# Fitting a helical minibinder to an mRNA interferase

How can a small helical protein cover exposed hydrophobic side chains while also satisfying the charged and polar groups around them? This site on an mRNA interferase from Prevotella sp. poses that problem: its strands and loops mix tryptophan, isoleucine and methionine with lysine, arginine and serine.

The target sequence is: MVSQFDVYWVDLNPTKGAEMQKIRPCVVVSPNELNEHLQTIIVIPVTSSLHYYPFRVECTIMGKCGEIATDQIRTIDRSRLKNKICQLADKEIEALRGILVEMFQ

The starting 75-residue minibinder is: GLTPKEKAIELAKELMRRAEEYLARKERGDFDEKKYFRIMIRAWEAFDRLEEVESDEEAEELFDELEELIDKLSQ

Predicted complex (target, then binder):
């Protein structure tokens, strides 16, 4: 089951006319109640390039520092989820929840 | 002729095909998760750099990195 705040490898290539393969760690942010019913999942990609932009959240993915790029939140087809990496640590979840509320209030 | 960046992009496509083939090993019980993650973290960094690369020298470096990752997935 795909759970909120799981981190997956996600294929972010455009489906039509795609010439480049892109895969990124992405945080699942859609609630479990939707994840159980919909073909689509809402995710936020994690970038390995640390720019320290406002509203982005620092995290660690398998020991590598990353930045949860909340400004790039998007909906994807479930088939784009490749493999589960981990779940965000509690402190990262708390930070992300707070930032998402501030972004949309 | 392909530029060094275009050549690296083609190799990135090959790496993703090989990564999907490797991931399919889960169904056969022949999947080394730690190996997969180590390779894919390096791929993640290479893909981010490739998106922003402007010099042929860096693109050639990324090509070599991607080629190494493909070789490791094949082992």
């Amino acid at each position: 089951m795909v759970s909120q705040f799981d981190v997956y490898w996600v294929d972010l290539n455009p489906t039509k006319g795609a010439e480049m393969q892109k895969i990124r760690p992405c945080v699942v942010v859609s609630p479990n109640e939707l994840n159980e019913h919909l073909q689509t999942i809402i995710v936020i990609p994690v970038t390995s390039s640390l720019h320290y932009y406002p509203f982005r959240v620092e995290c660690t993915i398998m020991g590598k520092c990353g930045e949860i790029a909340t400004d790039q939140i998007r909906t994807i087809d479930r088939s784009r989820l490749k493999n589960k990496i981990c779940q965000l640590a509690d402190k990262e979840i708390e930070a992300l929840r707070g930032i998402l509320v501030e972004m949309f209030q | 002729g392909l530029t060094p960046k275009e050549k690296a992009i083609e190799l990135a496509k090959e790496l993703m095909r090989r990564a999907e083939e490797y991931l399919a090993r889960k169904e056969r019980g022949d999947f080394d998760e730690k190996k997969y993650f180590r390779i894919m973290i390096r791929a993640w960094e290479a893909f981010d750099r490739l998106e922003e690369v402007e010099s042929d020298e860096e693109a050639e470096e990324l090509f070599d990195e991607l080629e190494e990752l493909i070789d490791k997935l094949s082992q």

All structures and effects on binding described here come from computational prediction, and none has been measured at the bench. Each trial alters the baseline, meaning the best design so far, and is compared with it. Swaps are always in the binder, and target residues are identified as such.

## Helix 1 and its neighbours

Binder E20 forms a salt bridge with target K82 but lies near the like-charged target D11, while E33 on helix 2 grazes target N83. What follows from E20→A with E33→K?

Predicted affinity falls sharply, and no reliable bound arrangement emerges. Losing the bridge may outweigh any relief from repulsion, though the charge reversal at position 33 could also be responsible.

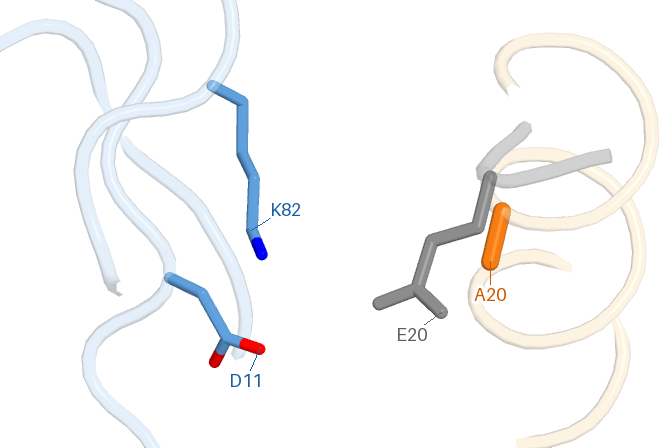
E20→A near target D11 and K82, with the old side chain gray, the new one orange and target residues blue. These views use one predicted model apiece and draw its polar contacts as dashes; the discussion ignores those that don't recur across predictions.

Binder K13 lies along target E19, M20 and Q21, hydrogen-bonding to the backbone of the first, and binder M40 touches target W9 and I23. How do K13→Y and M40→W fare?

The variant is a poorer predicted binder, and its placement is uncertain. One or both bulky rings may crowd the interface.

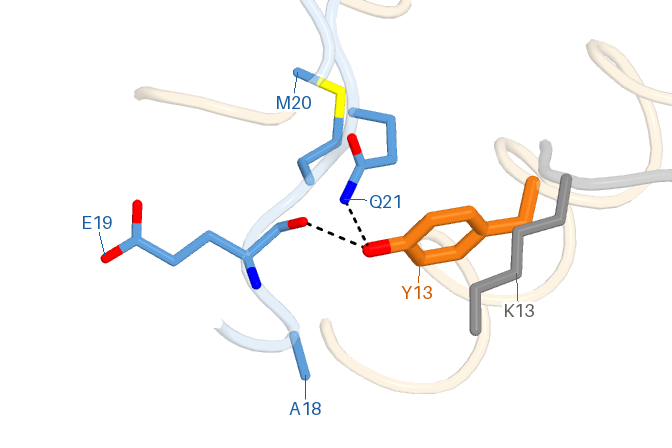
K13→Y beside target A18, E19, M20 and Q21.

On helix 1, M16 rests against target Q21 and I23. What does M16→F do?

The swap is predicted to be roughly neutral and is not kept. The ring retains only the contact with target I23. Elsewhere, binder W44 reaches target M62 and binder K26 loses its hydrogen bond to target N83, changes that may offset each other.

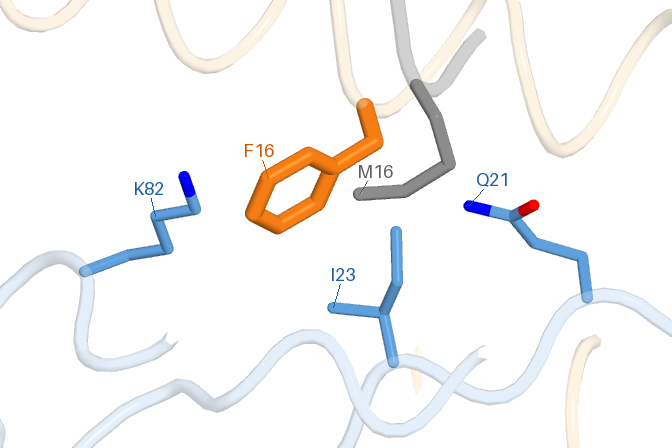
M16→F with target Q21, I23 and K82.

## Across the two-helix face

On helix 2, E45 both leans on target K64 and forms a salt bridge with it. What happens with E45→I?

The modelled interface improves, and this design becomes the baseline. I45 still touches target K64, plausibly because lysine's long hydrocarbon stem suits a nonpolar neighbour. The binder also shifts, bringing its M16 to target W9 and its M40 to target M62, so the benefit may be spread out.

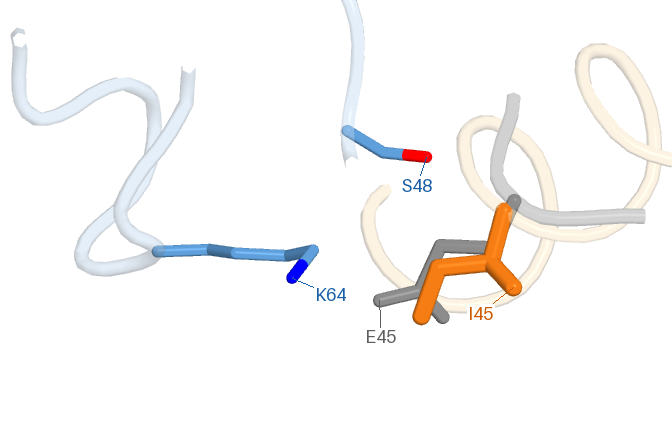
E45→I beside target S48 and K64.

Binder M16 now touches target W9 and I23. How does M16→F fare in this setting?

It is predicted to be strongly deleterious, leaving no dependable complex. The shifted interface may accommodate flexible methionine but lack room for a rigid ring. A swap tolerated on one baseline need not be tolerated on another.

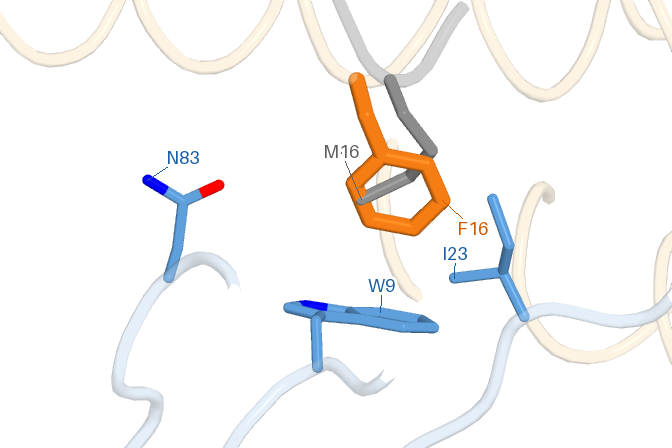
M16→F among target W9, I23 and N83.

Binder F37 touches target M62, while binder D48 forms a salt bridge with target R24 and hydrogen bonds with target S48. What comes of F37→L with D48→N?

Predicted affinity falls. In a shifted pose, L37 contacts target M62 and I85, and N48 hydrogen-bonds to target S48 and S49. A neutral amide cannot supply the salt bridge, which is a likely cost, although neither swap is tested alone.

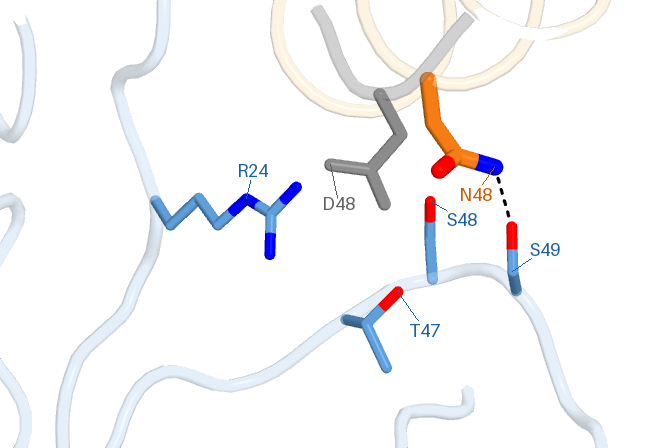
D48→N with target R24, T47, S48 and S49.

On helix 1, I9 meets target M20 and Q21, and L23 meets target N83. What is the effect of I9→L with L23→T?

The modelled interface deteriorates. L9 only skims target Q21, and T23 hardly reaches target N83. Altered branching and a shorter side chain probably loosen the fit, despite new contacts elsewhere.

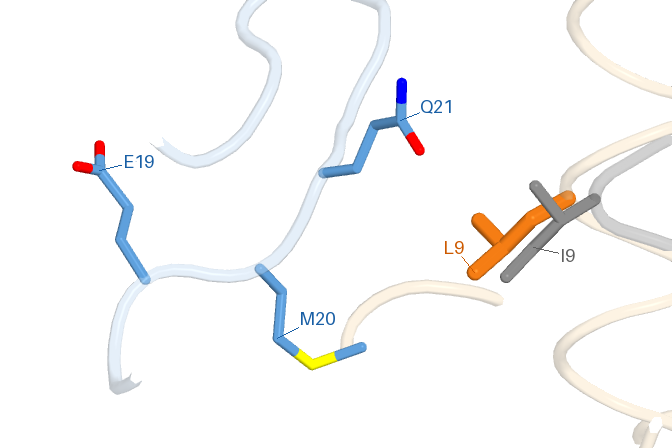
I9→L beside target E19, M20 and Q21.

Binder K13 has no consistent partner in this baseline. What does K13→Y do alone?

Predicted affinity is about unchanged, so the baseline stands. The tyrosine hydrogen-bonds to target D11 and lies against both it and target I23. These contacts may only repay the cost of taking polar groups out of water.

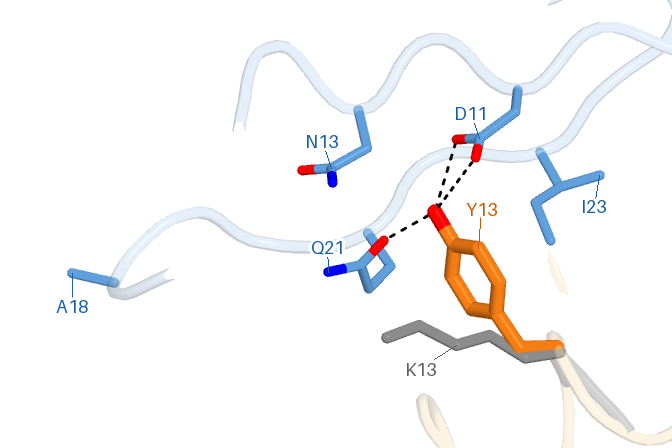
K13→Y among target D11, N13, A18, Q21 and I23.

## The target's strands and adjoining loops

Binder W44 nestles among target W9, P25, V46, T47, S48, I61, M62 and K64, hydrogen-bonding to the backbone of target V46. What follows from W44→M?

The result is a far poorer predicted binder with no trustworthy pose. Methionine has neither the broad ring nor the NH donor of tryptophan, so it probably cannot fill this pocket or satisfy its backbone carbonyl.

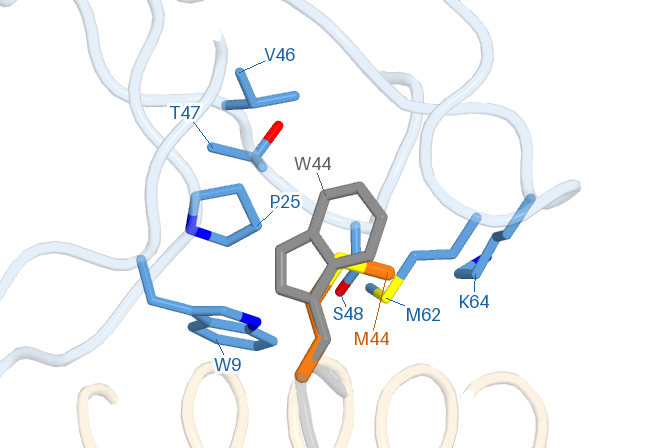
W44→M laid onto the earlier pose, with target W9, P25, V46, T47, S48, M62 and K64.

Binder Y36 makes no lasting contact, while binder E51 touches target K22 and pairs with the charge of target R24. How do Y36→L and E51→L fare?

Predicted affinity drops steeply, and the binder cannot be placed with confidence. Removing an acid beside two basic residues is a plausible cause, though Y36 might also support the binder's own fold.

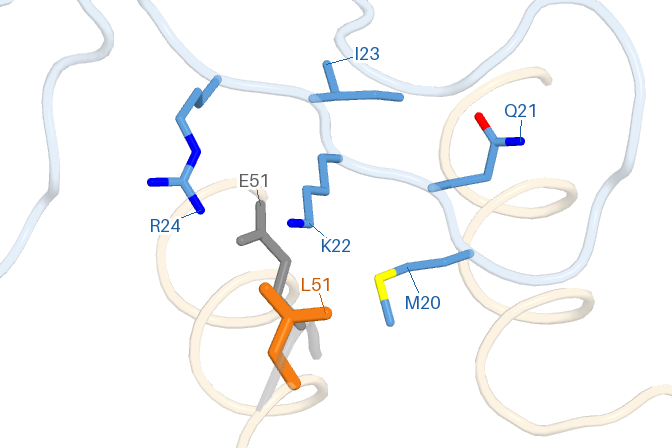
E51→L laid onto the earlier pose, with target M20, Q21, K22, I23 and R24.

Binder E20 now only brushes target N83, and binder M40 sits against target W9 and M62. What happens with E20→W and M40→Q?

The pair is predicted to be highly deleterious, with no convincing docking. A polar amide may suit that hydrophobic patch poorly, the large tryptophan may obstruct the approach, or both.

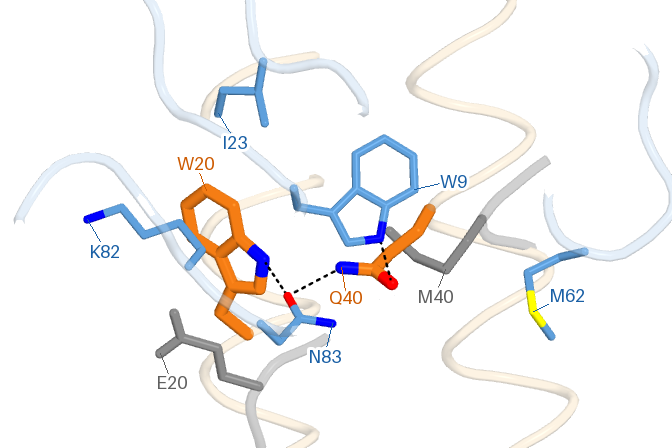
M40→Q and E20→W with target W9, I23, M62, K82 and N83.

Binder I9 contacts target M20 and Q21, while binder E51 touches target K22 and bridges to target R24. What do I9→E and E51→D bring?

Predicted affinity rises, and both swaps enter the baseline. E9 forms a salt bridge with target K22, and D51 with target K22 and R24. The binder shifts, its A12 and M16 settle against that lysine, and its E20 regains the bridge to target K82. Better charge pairing is a likely explanation, but neither swap can claim it alone.

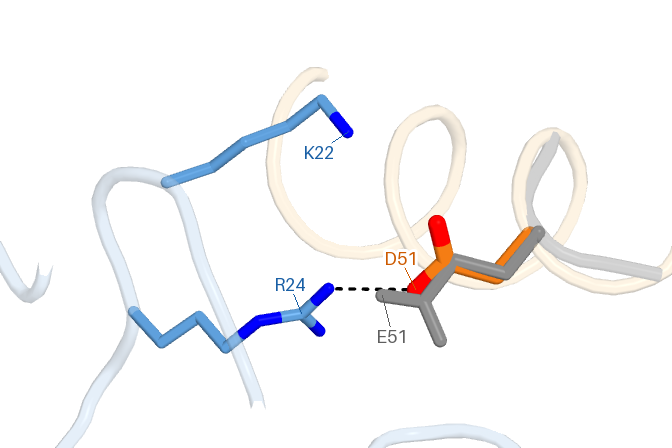
E51→D with target K22 and R24, the old binder laid onto the new pose.

Binder A19 has no regular target contact, whereas binder F37 touches target W9, M62, N83 and I85. What results from A19→G with F37→V?

This is a better predicted binder, and both swaps are carried forward. V37 touches only target M62, G19 still has no partner, and binder E20 adds close contact with target K82. The contacts do not readily explain the gain, though smaller side chains may let the helices settle.

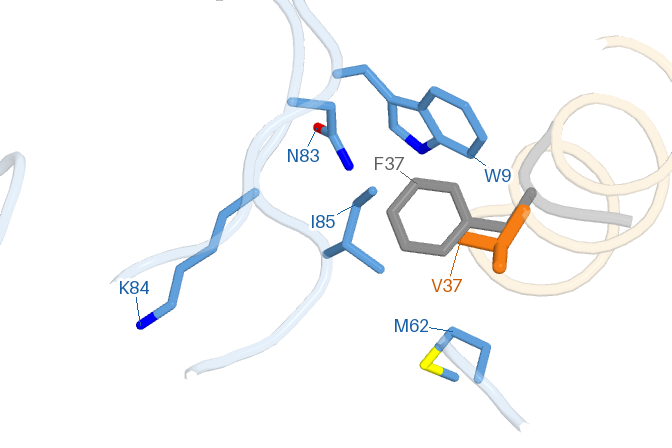
F37→V with target W9, M62, N83, K84 and I85.

## The polar rim

Binder E20 lies against target K82 in a salt bridge, and binder E52 hydrogen-bonds to target H51. How do E20→A and E52→V fare?

The modelled interface deteriorates badly. Neither new residue holds a target contact, and binder D51 loses a hydrogen bond to target Q21. Short nonpolar side chains probably give up useful links at the rim.

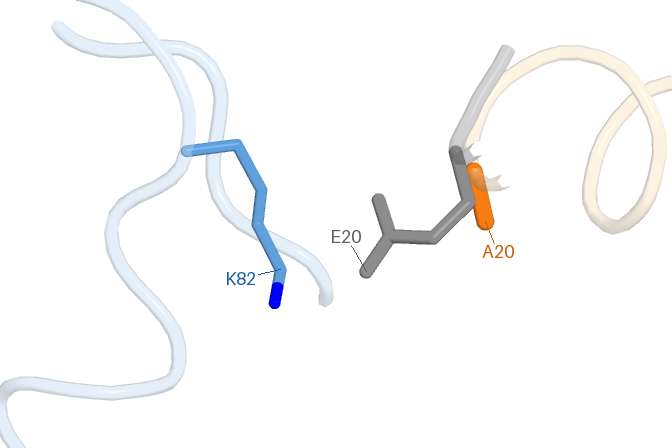
E20→A beside target K82.

Binder D48 bridges to target R24 and hydrogen-bonds to target T47 and S48. What does D48→E do?

Predicted affinity falls sharply. E48 keeps those hydrogen bonds and adds one to the backbone of target S49, but the arginine bridge disappears, as does the bridge from binder E9 to target K22. Asparagine here also loses the arginine bridge, which suggests that both charge and reach matter.

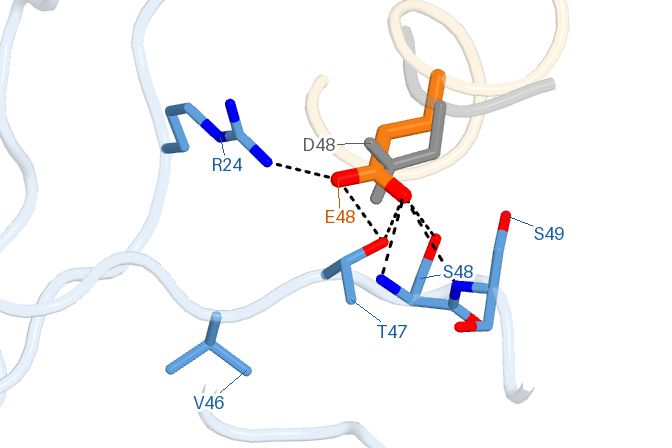
D48→E with target R24, V46, T47, S48 and S49.

Binder Y36 now rests on target W9, and binder E52 bonds to target H51. What comes of Y36→F with E52→L?

The design is a much poorer predicted binder. F36 merely grazes target W9 and N83, while L52 loses the histidine bond and just brushes target S49. Each swap removes a polar group, and either loss could matter.

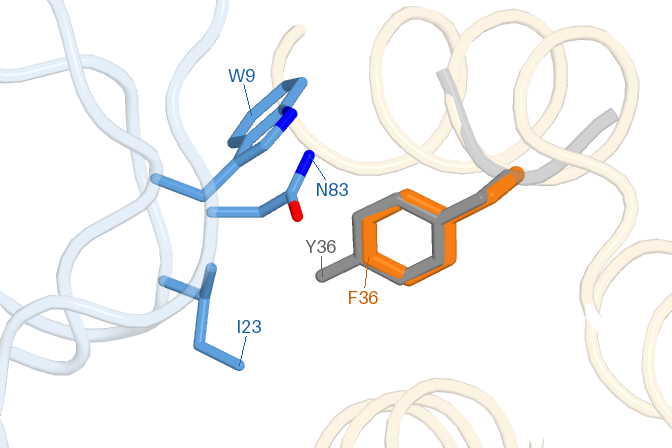
Y36→F near target W9, I23 and N83.

Binder E33 hydrogen-bonds to target N83, as binder E52 does to target H51. What follows from E33→K with E52→Q?

Together they are predicted to be strongly deleterious. Neither new residue finds a stable partner, and the binder shifts, its A12 and M16 leaving target K22. A more positive binder may be ill suited to this lysine-rich surface.

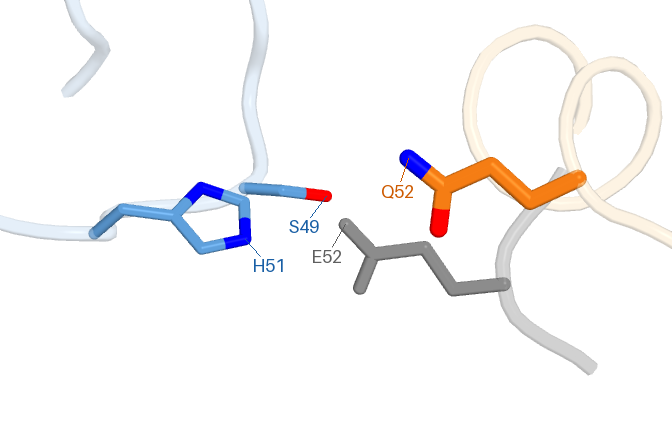
E52→Q beside target S49 and H51.

## The whole interface

The best design carries E45→I, I9→E, E51→D, A19→G and F37→V. It is a far better predicted binder than the start, with a confidently modelled interface.

Its sequence is: GLTPKEKAEELAKELMRRGEEYLARKERGDFDEKKYVRIMIRAWIAFDRLDEVESDEEAEELFDELEELIDKLSQ

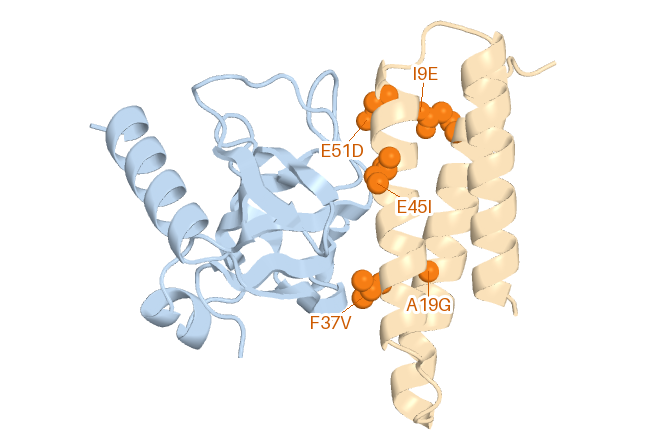
The final complex, with the target pale blue, the binder pale orange and side chains that differ from the start as orange spheres.

The predictions favor a hydrophobic centre on helix 2. Tryptophan at binder position 44 fills the pocket and bonds to the backbone of target V46. Binder M40 and I41 cover target W9, a small valine suffices at 37, and isoleucine outperforms glutamate at 45.

Around that centre, they favor well-placed acids: aspartate at 48 for target R24, binder E9 and D51 for target K22, binder E20 for target K82, and binder E33 and E52 for target N83 and H51. Of these, only position 48 is tested alone, so the others are less certain.

They disfavor replacing the central tryptophan with methionine, lengthening the acid at 48, placing phenylalanine at 16 once I45 is present, and combinations that strip acids from the rim.